# Fitting a minibinder to the edge of TSR2

A tryptophan sat in a loop of the target, its broad ring near a helical methionine and a short strand that ran into an acidic loop. This site on the pre-rRNA-processing protein TSR2 homolog from Pentapetalae was where a 69-residue minibinder was modelled to dock.

Target sequence: MEPINVEKSRHGCLEQGISAVLSRWNGLEMAVQNQWGGRDSTRKAQQLSADILSWFSQSKAPPYVEDLENLLHERMLLSFNTDIEDGSIEEISNLNLECGRTIDDCT

Starting binder: QYLEVQPGNAMIPMPDDPSVLREVEVLDAEIEEEEPNYVTLRLVYLDGDRPKIRLVRLPREMLRYIRVQ

Predicted structure:
């Protein structure tokens, strides 16, 4: 009845949170489904998740949301040739920052 | 409630200058929010060869310039 309680590292919990946030990003889903990044669109989406995780690992001070917003905009533009200006980059960036801020609560 | 849009060309106002209409190839459009006199659409269209996704807040009468099939 109770799920088996599996101990997760903070890194793995953050990675799951980032992946969950990106899976809800309609703009990224459209880019992958329509292969706006070419045949590598699925791999590029997986790499984007890894890039965000790496960005968290390299941040020393409270991270600035604008740095993450710039990362996402640049990746969507350069990797998927997609210009997203519907406010979702800001929403996705805030959701990812919330994952980083609440990682202890995630476990 | 949302409005499903078929792919096709549409005349849409430019966000920087709503008095300027440009014909673009619309790939998708959804109503994100409705107000008494305005509708906010999430438009997906080609700007040249580049897909672009934008929220555009329009007076309701401007919807007749965006075809829905």
């Amino acid at each position: 009845m109770e799920p088996i309680n599996v101990e997760k590292s903070r890194h793995g919990c953050l990675e799951q949170g980032i992946s969950a946030v990106l899976s809800r990003w309609n703009g990224l889903e459209m880019a992958v489904q329509n292969q706006w990044g070419g045949r590598d669109s699925t791999r590029k989406a997986q790499q984007l998740s890894a890039d965000i995780l790496s960005w968290f690992s390299q941040s020393k001070a409270p991270p600035y949301v604008e740095d993450l917003e710039n990362l996402l905009h640049e990746r969507m533009l350069l990797s998927f040739n997609t210009d997203i200006e519907d406010g979702s980059i800001e929403e996705i960036s805030n959701l990812n920052l919330e994952c980083g801020r609440t990682i202890d609560d995630c476990t | 409630q949302y409005l499903e849009v078929q792919p096709g060309n549409a005349m849409i106002p430019m966000p920087d200058d709503p008095s300027v209409l440009r014909e673009v190839e619309v790939l998708d459009a959804e109503i994100e929010e409705e107000e008494p006199n305005y509708v906010t659409l999430r438009l997906v269209y080609l700007d040249g060869d580049r897909p672009k996704i934008r929220l555009v807040r329009l007076p309701r009468e401007m919807l007749r310039y965006i075809r829905v099939q």

All structures and binding effects here were computed rather than measured, and they may be mistaken.

In the starting design, the binder's fifth strand paired with the target's backbone through Pro51 and Ile53. Binder residues Val44 and Pro51 rested against the tryptophan, Trp36, while Arg42 and Lys52 formed salt bridges to the target's acidic stretch of Asp83, Glu85 and Asp86. A script then chose edits, building each candidate on the best design so far, the incumbent.

## 1. Pro51Ile

Pro51Ile was predicted to bind more tightly than the starting design. Isoleucine kept proline's packing against target Trp36 and its backbone hydrogen bond with Asp83, and added packing against Thr82 and a backbone bond with Asn81. Proline lacks an amide hydrogen, so replacing it probably let the strands pair further. Nearby, binder Arg54 gained a salt bridge to target Asp83, although binder Ile53 lost its backbone bond with Asp86. This candidate became the incumbent.

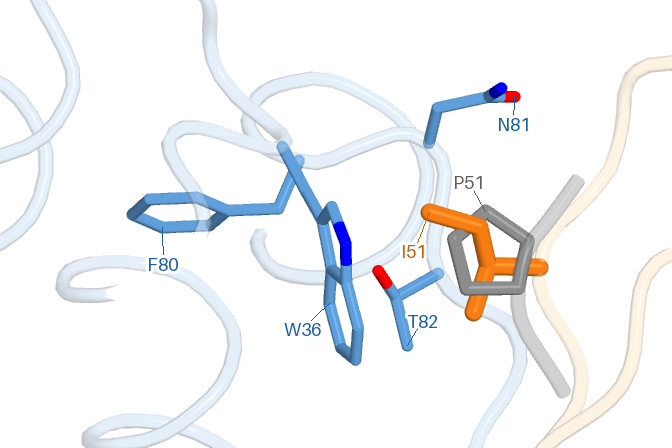
Pro51Ile beside target Trp36, Asn81 and Thr82, with the old side chain gray, the new one orange and target residues blue. The close-ups each come from a single predicted structure, whose polar contacts are dashed; a bond that most other predictions lack is treated as absent in the text.

## 2. Gln6Ser, Glu32Asp, Asn37Glu, Ile51Pro

For the variant with Gln6Ser, Glu32Asp, Asn37Glu and Ile51Pro, predicted affinity fell. The first three positions had no lasting contact with the target. Restoring proline gave up the packing against target Thr82 and the backbone bond with Asn81, making it the likeliest cause. The incumbent stayed.

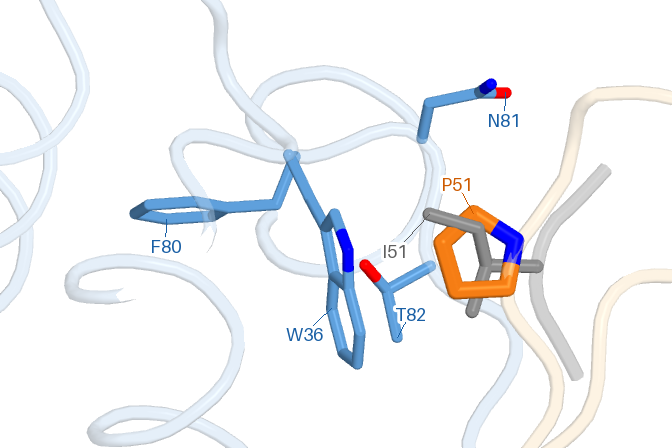
Ile51Pro beside target Trp36, Asn81 and Thr82.

## 3. Leu27Met, Arg42Phe, Arg50Glu, Arg54His

Computed affinity after Leu27Met, Arg42Phe, Arg50Glu and Arg54His turned out far lower. Binder Met27 and Phe42 found nonpolar partners in target Trp36 and Met30, respectively. However, the salt bridges from binder Arg42 and Arg54 vanished, and Glu50 put a negative charge beside target Asp83. The new packing apparently could not repay the loss of charge matching, and the edits were dropped.

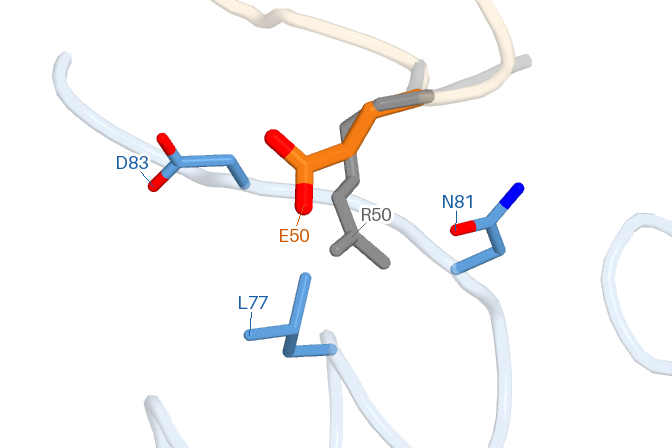
Arg50Glu with target Leu77, Asn81 and Asp83.

## 4. Arg42Glu, Ile51Arg, Ile53His, Arg54Lys

Arg42Glu, Ile51Arg, Ile53His and Arg54Lys gave a binder expected to be much looser than the incumbent. Strand pairing survived, but binder Glu42 now faced target Asp86 with like charge, and Lys54 bridged to Glu85 without reaching Asp83. Binder His53 also lacked isoleucine's packing against target Thr82. Repulsion and poorer packing may both have contributed.

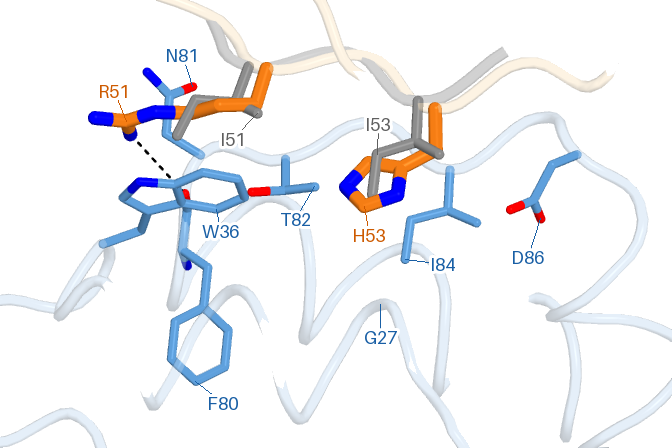
Ile53His and Ile51Arg among target Trp36, Phe80, Thr82, Ile84 and Asp86.

## 5. Arg42Tyr, Asp49Glu, Arg54Met

With Arg42Tyr, Asp49Glu and Arg54Met, modelled affinity dropped. In the binder's loop, Glu49 preserved the backbone hydrogen bond to target Asn81. Binder Tyr42 lay against target Met30 and Asp86, and Met54 against Glu85, but neither neutral side chain could form a salt bridge. That loss plausibly explained the decline.

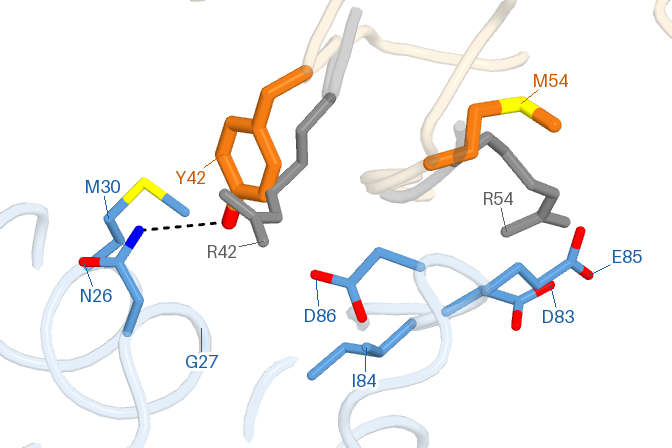
Arg54Met and Arg42Tyr near target Met30, Asp83, Glu85 and Asp86.

## 6. Leu63Ala

Predicted affinity following Leu63Ala was essentially unchanged. Neither side chain at this helix position made steady contact with the target. Elsewhere, binder Arg54 lost its bonds to target Asp83 while binder Lys52 settled against that residue, suggesting that the two arrangements were of similar value. The edit was not kept.

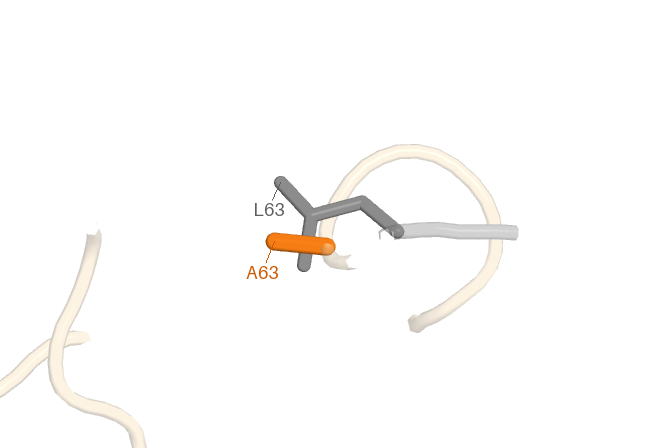
Leu63Ala, with no target residue near enough to draw.

## 7. Arg42His, Val44Met, Arg50Gly, Arg54Val

The candidate carrying Arg42His, Val44Met, Arg50Gly and Arg54Val was predicted to bind more loosely. Binder Met44 retained valine's contacts with target Met30 and Trp36, and His42 traded the salt bridge to target Asp86 for a hydrogen bond. Binder Gly50 and Val54 only grazed the surface that the long arginines had engaged, a likely cost, though no edit was isolated.

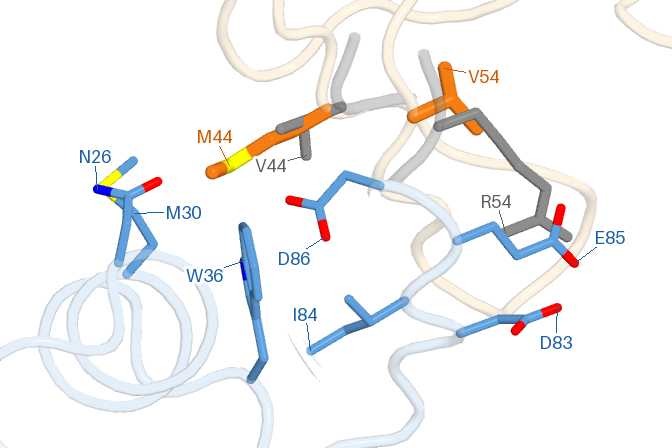
Arg54Val and Val44Met with target Met30, Trp36, Asp83 and Glu85.

## 8. Leu3Pro, Glu4Asn, Asp28Asn

For the Leu3Pro, Glu4Asn and Asp28Asn variant, predicted affinity rose. The first two edits lay in a loop outside the interface. On the binder's third strand, Asn28 packed against target Met30, which aspartate had only brushed. Removing negative charges may also have suited the acidic site, but the credit could not be divided. The gain came even though binder Arg54 let go of target Asp83. All three edits were carried forward.

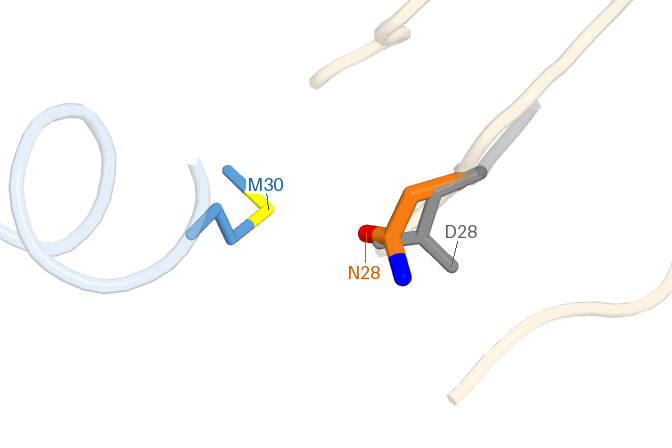
Asp28Asn next to target Met30.

## 9. Ala10Phe, Asn28Asp, Arg54Glu

Computed affinity after Ala10Phe, Asn28Asp and Arg54Glu came out lower. Binder Phe10 had no regular partner on the target, and Asp28 slipped back to a faint contact with target Met30. Arg54 had hardly engaged the target in this incumbent, but glutamate there placed a like charge near target Glu85. Added negative charge was a plausible culprit.

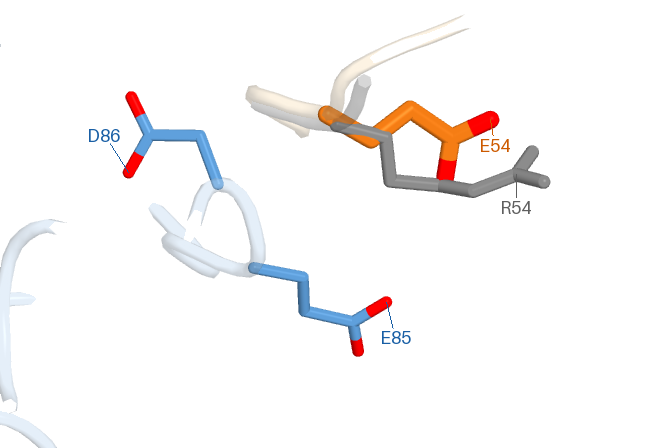
Arg54Glu near target Glu85 and Asp86.

## 10. Pro7Leu, Leu58Met, Leu63Ala, Arg64Gln

Pro7Leu, Leu58Met, Leu63Ala and Arg64Gln produced a binder predicted to be tighter than the incumbent. None of these positions touched the target consistently, before or after. Binder Arg54 regained its bonds to target Asp83 and its packing against Glu85, while binder Lys52 and Ile53 gave up contacts with Asp83 and Asp86, respectively. These shifts did not clearly explain the gain. The candidate became the incumbent with all four edits.

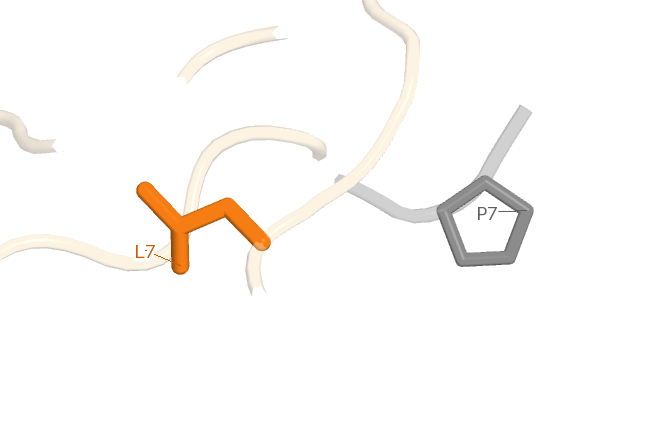
Pro7Leu, with the old binder laid onto the new pose and no target residue close enough to draw.

## 11. Lys52Tyr

With Lys52Tyr, modelled affinity stayed about level. The tyrosine leaned on target Asp83, which lysine had scarcely reached, while binder Arg50 lost its packing against target Asn81. The changes may have offset each other, and the incumbent kept its lysine.

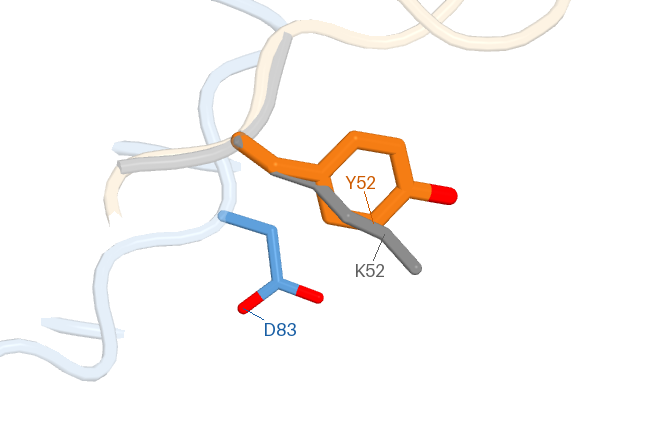
Lys52Tyr beside target Asp83.

## 12. Pro3Val, Val5Ile, Ile51Pro

Predicted affinity following Pro3Val, Val5Ile and Ile51Pro was far lower. The two loop positions remained outside the interface, while proline again removed the packing against target Thr82 and the backbone bond with Asn81. The direction agreed with the first candidate, pointing to interrupted strand pairing, although the loop edits could have added to the drop.

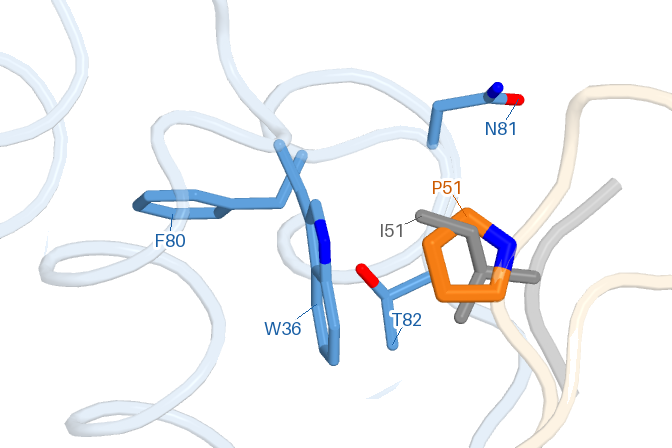
Ile51Pro with target Trp36, Phe80, Asn81 and Thr82.

## 13. Arg50Asn, Ile51Leu, Ile53Asn, Arg54Gln

With Arg50Asn, Ile51Leu, Ile53Asn and Arg54Gln, the binder was expected to be far looser. No reliable pose emerged, so its contacts could not be read. The replaced residues had formed the heart of the pairing strand. Losing both strand-favoring isoleucines along with their flanking positive charges may have left too little to hold it in place.

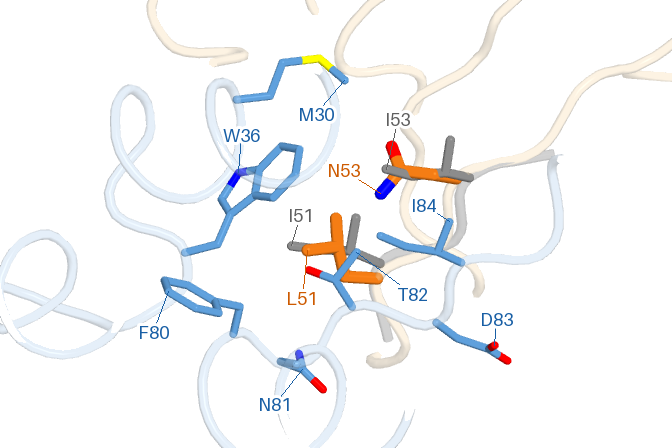
Ile53Asn and Ile51Leu, laid onto the earlier design's pose, near target Met30, Trp36, Thr82 and Ile84.

## 14. Arg54Asn

For the Arg54Asn variant, computed affinity held roughly steady. Asparagine gave up arginine's salt bridges but hydrogen-bonded to target Glu85 and packed against it. Meanwhile, binder Lys52 took over the bridge to target Asp83, and binder Ile53 gained a backbone bond with Asp86. A neutral polar residue apparently sufficed when its neighbors compensated. The incumbent retained Arg54.

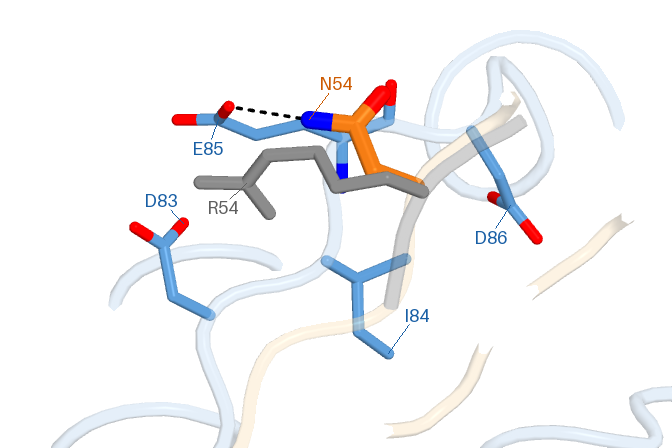
Arg54Asn alongside target Asp83, Ile84, Glu85 and Asp86.

## 15. Asn28Leu, Arg50Thr, Ile53Trp, Leu55Thr

Modelled affinity after Asn28Leu, Arg50Thr, Ile53Trp and Leu55Thr turned out much lower. The binder's large Trp53 kept the strand pairing and reached additional target residues: Gly27, Met30 and Trp36. Yet the other three edited residues made only glancing contact, and binder Val44 lost its hold on target Met30. The ring may have gained its contacts at a neighbor's expense, while the short threonines probably left gaps.

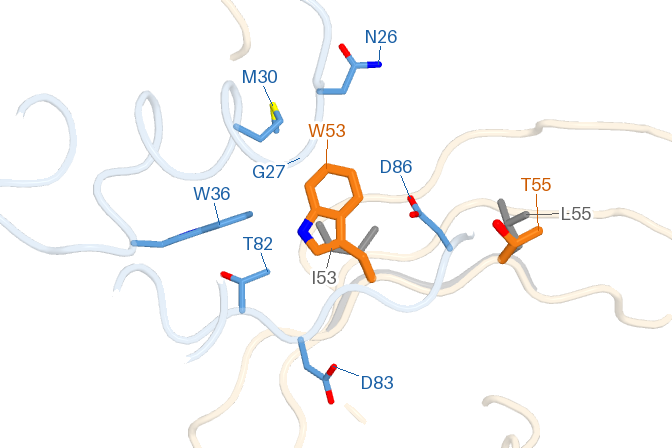
Ile53Trp and Leu55Thr among target Gly27, Met30, Trp36, Thr82 and Asp86.

## 16. Arg54Val

Arg54Val was predicted to loosen binding. Valine merely skimmed target Glu85 and Asp86, and arginine's salt bridges to Asp83 and Glu85 were gone. Unlike asparagine, valine had no side-chain hydrogen bond to offer, and this time binder Lys52 formed no replacement bridge. The two single edits suggested that polar contact mattered more here than positive charge itself.

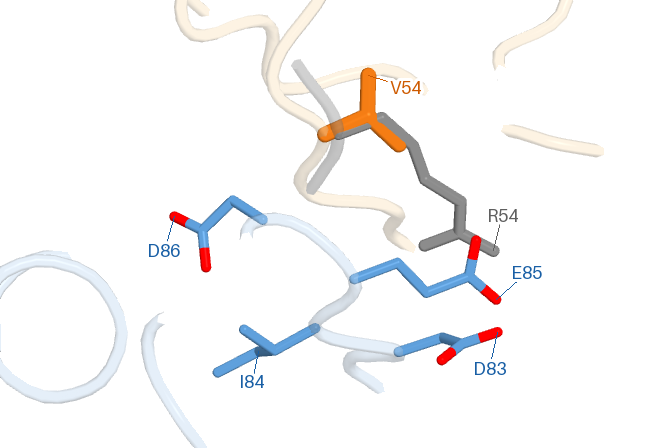
Arg54Val alongside target Asp83, Glu85 and Asp86.

## 17. Val5Ile, Arg42Tyr, Asp49Trp, Arg54Tyr

For the candidate with Val5Ile, Arg42Tyr, Asp49Trp and Arg54Tyr, predicted affinity fell sharply. Binder Ile5 stayed out of the interface, Trp49 added packing against target Asn81, and Tyr42 met target Met30 and Asp86. Binder Tyr54, however, hardly reached target Glu85, and both arginines' salt bridges disappeared. Aromatic bulk seemed a poor substitute, even with binder Lys52 bridging to Asp83.

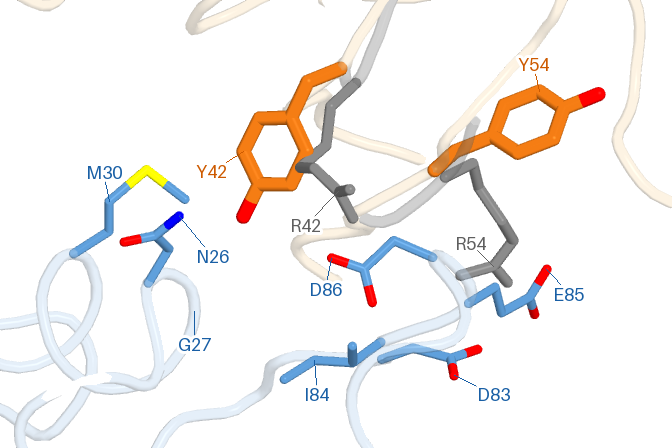
Arg42Tyr and Arg54Tyr near target Met30, Asp83, Glu85 and Asp86.

## 18. Pro3Arg, Leu27Met, Arg50Glu, Ile51Tyr

Computed affinity following Pro3Arg, Leu27Met, Arg50Glu and Ile51Tyr was lower. Binder Tyr51 preserved isoleucine's packing partners and backbone bonds, Arg3 brushed target Asn34, and Met27 made no lasting contact. The likeliest liability was binder Glu50, which lost the hydrogen bond to target Asn81 and brought its carboxylate close to that of Asp83.

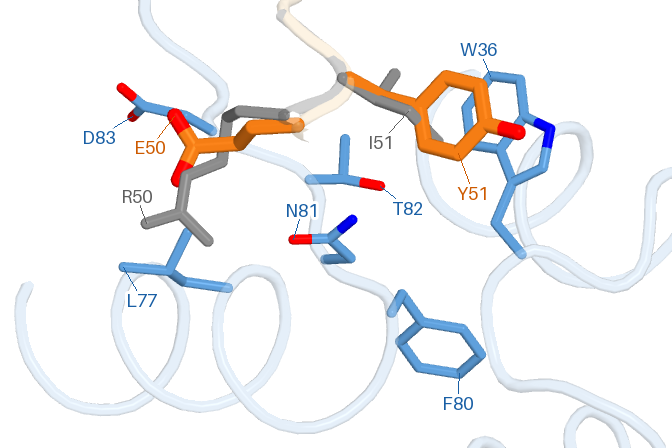
Ile51Tyr and Arg50Glu with target Trp36, Leu77, Asn81, Thr82 and Asp83.

## 19. Leu27Ile, Val44Leu, Lys52Asp

Leu27Ile, Val44Leu and Lys52Asp gave a binder modelled as far looser than the incumbent. Binder Ile27 lost leucine's faint touch on target Trp36, while Leu44 still packed against Met30 and Trp36. Binder Asp52 sat near target Asp83, the pose shifted, and binder Arg50 lost its hydrogen bond to Asn81. Since neutral tyrosine had been tolerated at position 52, repulsion was a more plausible cause than the loss of lysine.

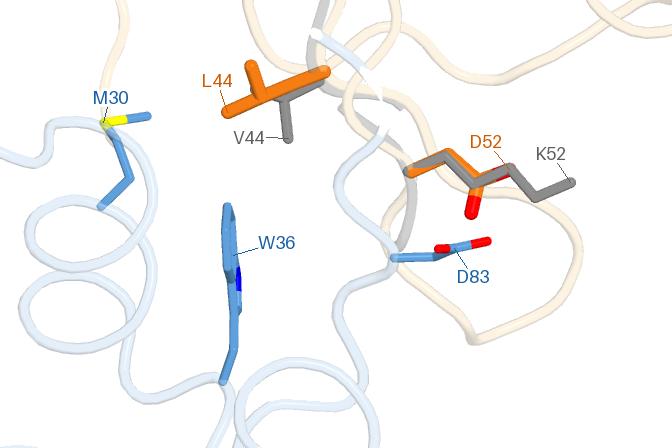
Val44Leu and Lys52Asp with target Met30, Trp36 and Asp83.

## The final design and what the target wanted

Candidate 10 was the best overall, with predicted binding far stronger than at the start. It carried Leu3Pro, Glu4Asn, Pro7Leu, Asp28Asn, Pro51Ile, Leu58Met, Leu63Ala and Arg64Gln.

Final binder: QYPNVQLGNAMIPMPDDPSVLREVEVLNAEIEEEEPNYVTLRLVYLDGDRIKIRLVRMPREMAQYIRVQ

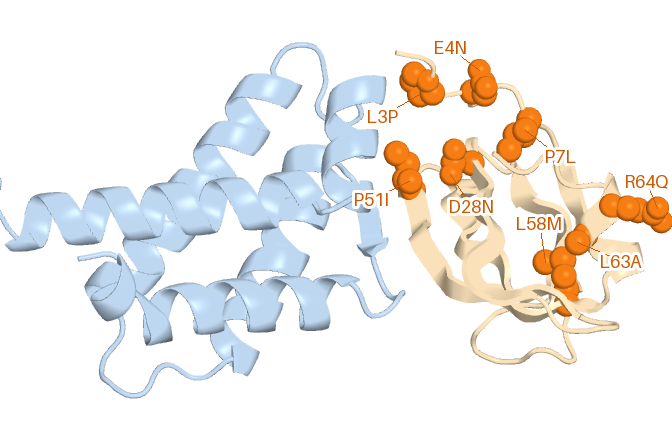
The final complex, with the target pale blue, the binder pale orange and side chains that differ from the start as orange spheres.

The predictions favored a binder strand that paired with the target's backbone from Asn81 to Glu85. Binder position 51 did best with a free backbone amide and a side chain that packed against target Trp36 and Thr82, both of which isoleucine supplied. Binder Ile53 continued the pairing and covered target Ile84, though its replacements were only tested alongside other edits. Around this core, binder Val44 offered a compact nonpolar contact with target Met30 and Trp36, neutral Asn28 met Met30, and Leu55 rested against Asp86.

The predictions also favored positive or polar side chains facing the target's acids: binder Arg42 toward Asp86, Arg50 along Leu77, Asn81 and Asp83, and arginine or asparagine at position 54 beside Glu85. They disfavored proline at 51 and valine at 54, each compared in a single edit. Less directly, the combined edits argued against acidic residues at binder positions 42, 50, 52 and 54, and against trading the interface arginines for nonpolar or aromatic bulk.